# A minibinder against a SnoaL-like protein from Frankiaceae

The site on this SnoaL-like domain-containing protein posed a problem of mixed chemistry. Its helices, strands and loops placed aliphatic, aromatic and proline surfaces beside glutamates and threonines, so a binder had to cover nonpolar patches without leaving polar groups unpartnered. Every structure here was computed, as was every verdict on binding, and nothing was measured.

Target sequence: MSSTQEGRALMSLVELQAREAIRRLISLYGQLLDDLRLEEWGHLFTEDAIWRIPLVTFEGRAAIVEGVGAMEPAEPGRTKHLSLDPVIDFESATRARVWTDQIALQCPAETWTVVAAGRYYDVVEFDGTAWRFVSREADVRWPPGSAGLAGLVPVPAR

Starting binder, 85 residues: MKKKKEELSEEERLAAAAVIEMLFNLARYLIKQKIKKNGGNPDDKEIMKALEELEDEYKKDPGSFSPDEVISIILSLIEIVLKSD

The binder's first helix carried most of the starting interface, from Ala15 on the target's Val115 to Tyr29 and Leu30 on the target's Phe58 and Val56, respectively. Replacements below are all in the binder, and each step was compared with the running best, initially this design.

## Step 1: Positions 8, 23 and 30

As a result of L8I/L23H/L30M, much predicted affinity was lost. His23 settled against the target's Trp142 while the binder's Met22 came off it, and Met30 reached the target's Phe58 as well as Val56. Ile8 gave up the contact with the target's Pro144. The new contacts evidently did not compensate.

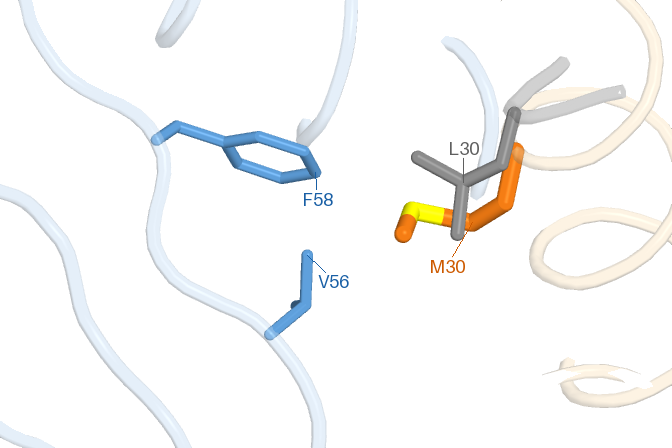
L30M beside target Val56 and Phe58, with the old side chain gray, the new one orange and target residues blue. Only one of the repeated predictions is pictured each time, with dashes for its possible hydrogen bonds; the text counts only contacts that most of the models share.

## Step 2: Positions 8, 12 and 19

The modelled interface after L8I/E12M/V19T was plausibly as stable as before, and the starting design was retained. Met12 covered the target's Pro144 as Ile8 left it, while the more polar Thr19 lost valine's contact with target Trp142. The binder's Leu14 and Leu26 gained contacts and Ala18 and Met22 lost some, so the effects may have cancelled.

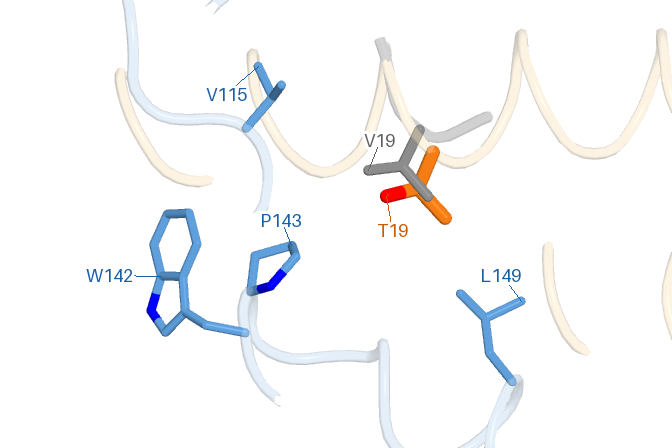
V19T with target Val115, Trp142, Pro143 and Leu149.

## Step 3: Positions 15, 29 and 82

Given A15F/Y29R/L82V, the model expected greatly diminished binding and could not place the binder reliably. Tyr29 had lain against the target's Phe58, Gly67 and Ala70 and hydrogen-bonded to Glu66. Arginine could complement that glutamate but lacks the ring, and Phe15 may have crowded the target's Val115.

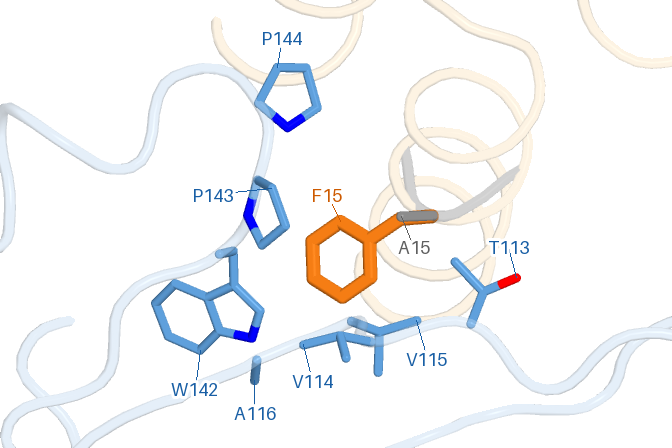
A15F, laid onto the earlier design's pose, with target Val115, Trp142 and Pro144.

## Step 4: Positions 22, 26 and 29

With M22E/L26M/Y29L, predicted affinity fell sharply, and no dependable binding mode emerged. Leu29 offered neither ring nor hydroxyl, and Glu22 put a charge where methionine had rested on the target's Met71 and Trp142. Either could have mattered more than the conservative Met26.

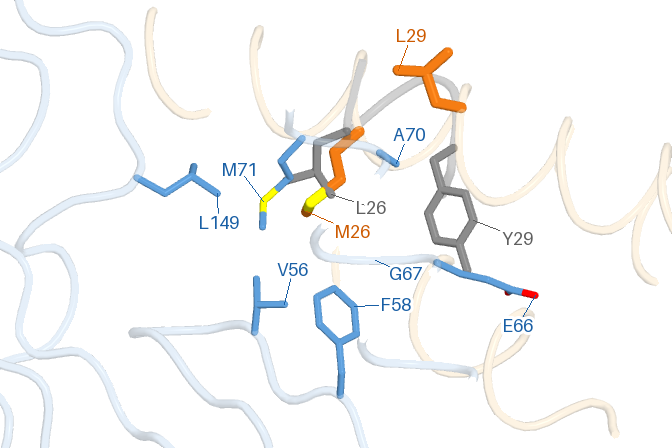
Y29L and L26M with target Phe58, Glu66, Ala70 and Met71.

## Step 5: Positions 11, 26 and 67

E11D/L26Y/P67L left the modelled interface plausibly far less stable. Tyr26 extended beyond the target's Met71 to Val56 and Phe58, but the binder shifted. Its Tyr29 hydrogen bond broke, and its Ala18 and Met22 lost contacts. Accommodating the ring may have disturbed these neighbours.

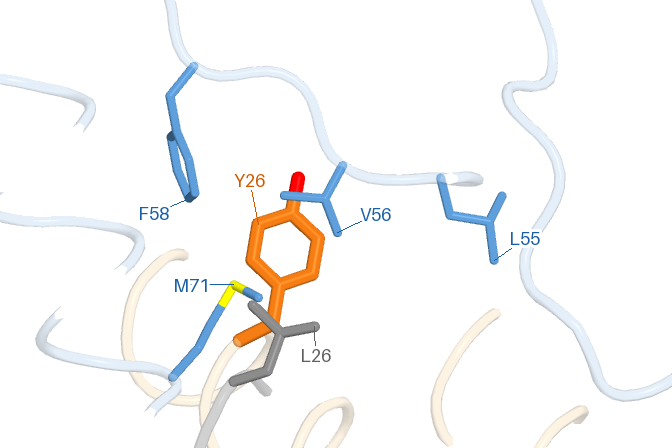
L26Y with target Leu55, Val56, Phe58 and Met71.

## Step 6: Positions 11, 18 and 26

For E11H/A18E/L26Y, the model expected much weaker binding and found no convincing arrangement. Tyr26 was again present, and Glu18 brought a carboxylate to where alanine had fitted against the target's Gln106 and Val115. Burying that charge would probably have been costly.

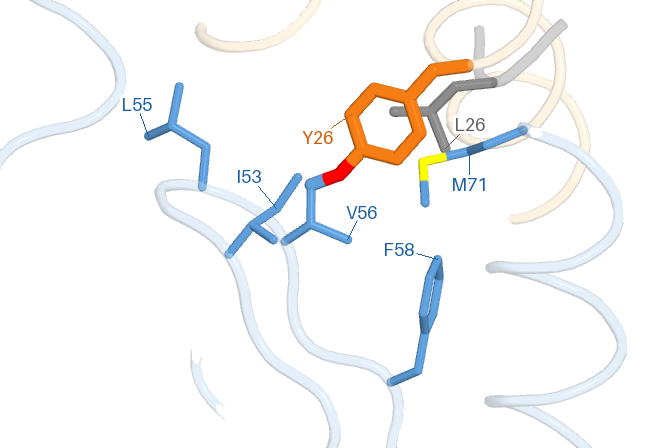
L26Y with target Val56, Phe58 and Met71.

## Step 7: Positions 10, 18 and 25

As a result of E10P/A18L/N25R, predicted affinity was gained, and this became the running best. Leu18 kept alanine's partners and added the target's Pro108 and Thr113. Where asparagine had only grazed the target, Arg25 lay along its Glu72 and hydrogen-bonded to the backbone of Met71 and Glu72. Longer reach at both positions probably helped, though neither was tested alone. Pro10 stayed clear of the target.

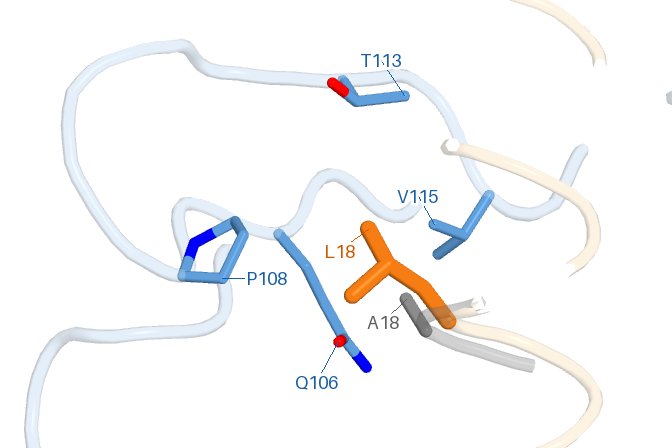
A18L with target Gln106, Pro108, Thr113 and Val115.

## Step 8: Positions 12, 25 and 30

After E12D/R25M/L30M, the predicted interface was far less stable, with no trustworthy placement. Met25 kept much of arginine's length but could not donate its hydrogen bonds to the target backbone. Met30, replacing a leucine that now rested on target Val56 and Phe58, had also featured in step 1 and remained a suspect.

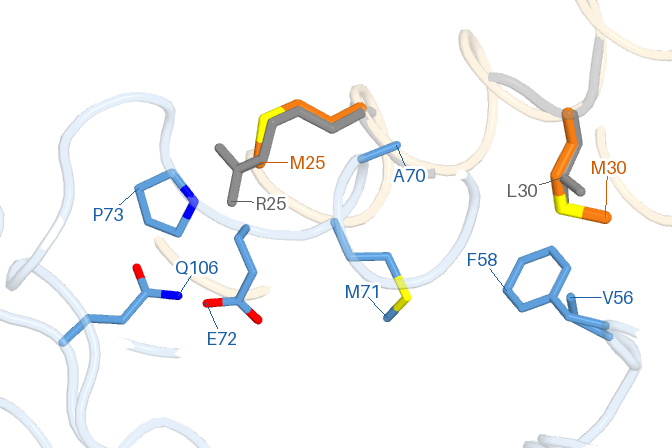
R25M and L30M, laid onto the earlier design's pose, with target Val56, Phe58, Met71 and Glu72.

## Step 9: Positions 14, 16 and 75

Given L14E/A16L/L75V, the model expected improved binding, and all three were carried forward. Glu14 stayed against the target's Thr113 and added a hydrogen bond that leucine could not make. Leu16 covered the target's Pro143 and Pro144, whose nonpolar rings alanine had not steadily reached in the running best. Val75 remained marginal, but the binder shifted, bringing its Val19 onto target Pro143 and its Ile78 onto target Leu55.

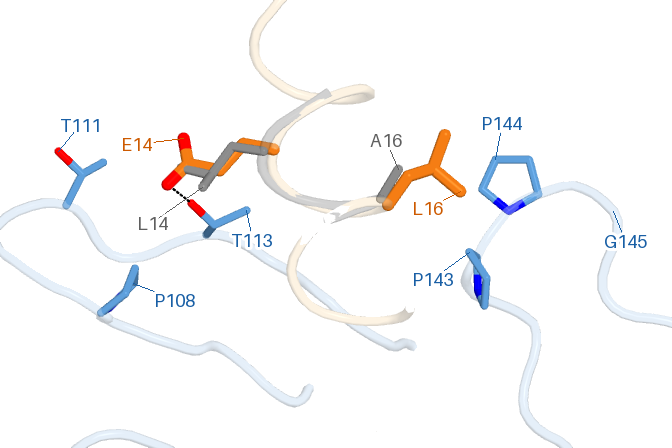
L14E and A16L with target Thr113, Pro143 and Pro144.

## Step 10: Positions 22, 25 and 50

M22F/R25N/A50K cost much predicted affinity. Phe22 engaged the target's Met71 and Trp142, where methionine now made little contact, but Asn25 lost arginine's backbone hydrogen bonds. The binder moved, breaking its Tyr29 hydrogen bond and Ile78 contact. Added nonpolar contact apparently could not offset these losses. Lys50 lay away from the target.

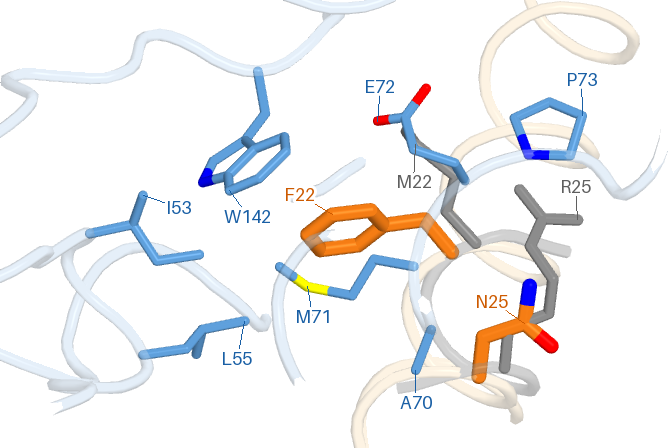
R25N and M22F with target Met71, Glu72, Pro73 and Trp142.

## Step 11: Positions 22, 68 and 82

The modelled interface after M22L/D68S/L82M was plausibly less stable. Leu22 and Met82 only brushed the target, like their predecessors, and Ser68 made no lasting contact. The contacts did not explain the decline.

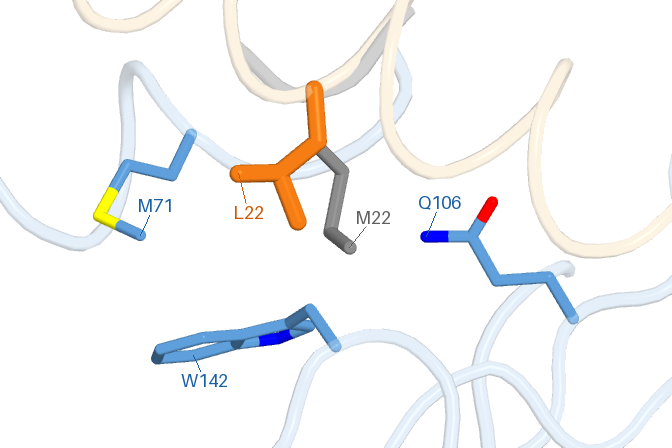
M22L with target Met71, Gln106 and Trp142.

## Step 12: Positions 14, 19 and 26

With E14L/V19I/L26A, expected binding was greatly diminished. Leu14 forfeited the hydrogen bond to the target's Thr113, and Ile19 kept target Pro143 but lost Trp142 as the binder shifted. Ala26 still met the target's Met71, though presumably with less buried surface.

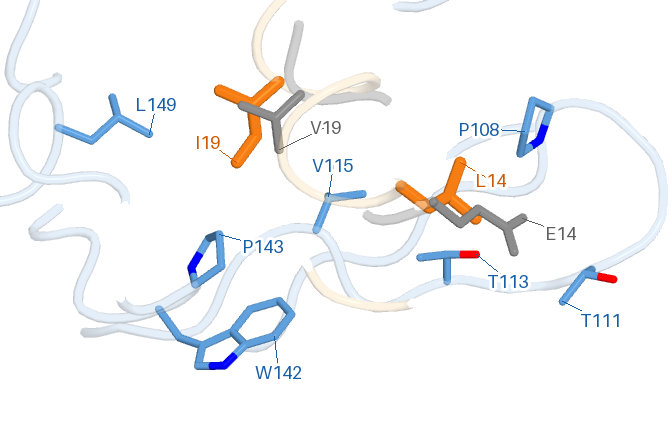
V19I and E14L with target Thr113, Trp142 and Pro143.

## Step 13: Positions 18, 22 and 33

As a result of L18I/M22Q/Q33W, predicted affinity was lost. Ile18 kept leucine's partners and added the target's Gln106, and Gln22 hydrogen-bonded to target Trp142, while Trp33 found no partner. The binder's Glu14, however, lost its hydrogen bond to target Thr113, which may have outweighed the additions.

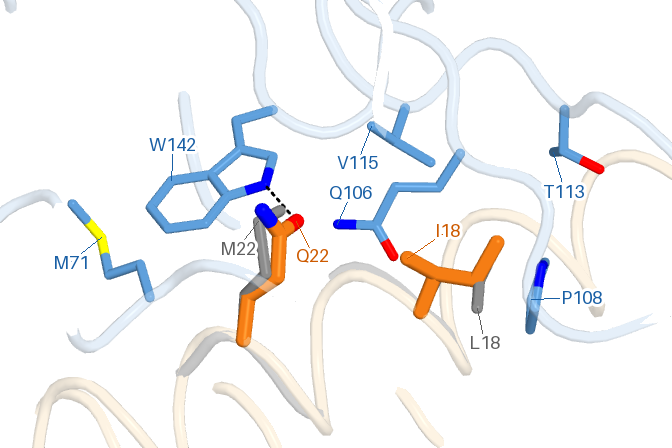
L18I and M22Q with target Gln106, Pro108, Thr113 and Trp142.

## Step 14: Positions 16, 25 and 33

L16D/R25E/Q33L gave a modelled interface that was plausibly less stable. Asp16 left the target's Pro143 and Pro144. Glu25 could not donate to backbone carbonyls and may have been repelled by the target's Glu72. Leu33 made no steady contact, and new contacts from the binder's Leu26 and Ile71 did not make up the difference.

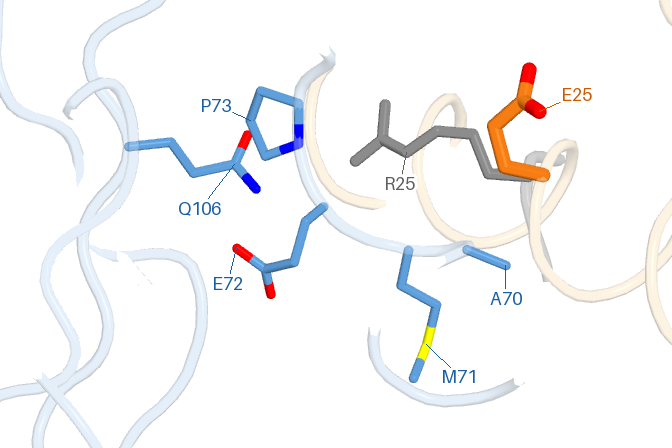
R25E with target Ala70, Met71, Glu72 and Pro73.

## Step 15: Positions 9, 64 and 67

Given S9T/S64G/P67F, the model expected essentially unaltered binding, and the running best stood. None of these positions held a steady contact with the target before or after, which probably explained the indifference.

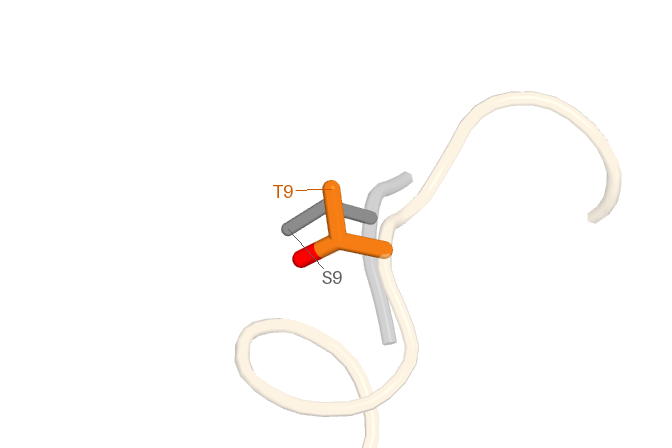
S9T, with no target residue close enough to be drawn.

## Step 16: Positions 22, 25 and 29

With M22R/R25A/Y29R, predicted affinity dropped steeply, and the complex could not be modelled with confidence. The step removed both Arg25's hydrogen bonds to the target backbone and Tyr29's ring against target Phe58. The new arginines evidently could not stand in for them.

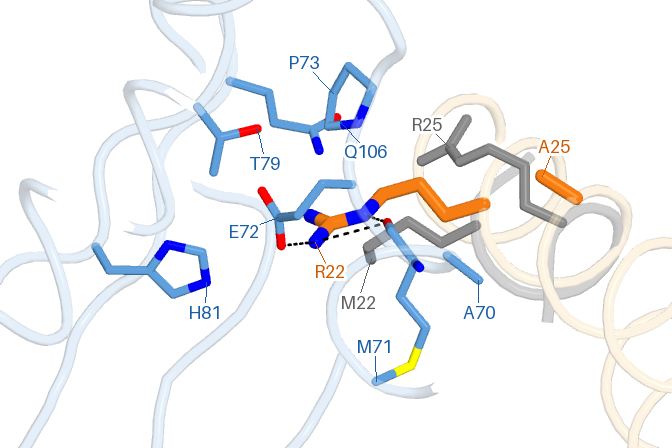
M22R and R25A with target Met71, Glu72, Pro73 and Gln106.

## The resulting design

The best design overall came from step 9 and carried E10P/L14E/A16L/A18L/N25R/L75V. It was predicted to bind better than the start, through a confidently modelled interface.

Final sequence: MKKKKEELSPEEREALALVIEMLFRLARYLIKQKIKKNGGNPDDKEIMKALEELEDEYKKDPGSFSPDEVISIIVSLIEIVLKSD

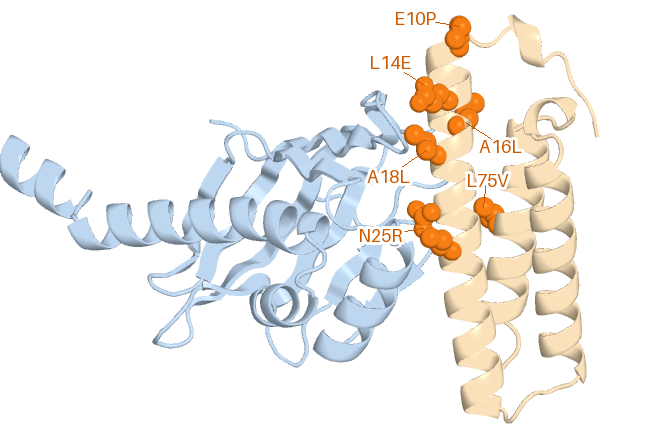
The whole final complex, with the target pale blue, the binder pale orange and side chains that differ from the start as orange spheres.

## What this target wants

The predictions favored one helix with nonpolar side chains secured by well-placed hydrogen bonds. The binder's Tyr29 supplied a ring for target Phe58 and a hydrogen bond to Glu66. Its Arg25 supplied a long donor for the target backbone at Met71 and Glu72, and its Glu14 a polar partner for target Thr113. Every step that replaced one of these three fared worse, although always alongside other replacements.

Elsewhere the predictions favored medium aliphatic side chains. Binder Leu16 suited target Pro143 and Pro144, Leu18 suited Pro108, Thr113 and Val115, and Val19 suited Trp142 and Pro143. Binder Leu26, Leu30 and Ile78 covered target Met71, Val56 and Leu55, respectively.

Replacements to avoid, with the same caution about shared blame, included acids at binder positions 16, 18, 22 and 25, rings at 15 and 26, alanine at 26 and methionine at 30. No step that replaced Met22 matched the running best, despite that residue's light final contact. Extra contacts did not improve predicted binding in any step that also broke an existing hydrogen bond.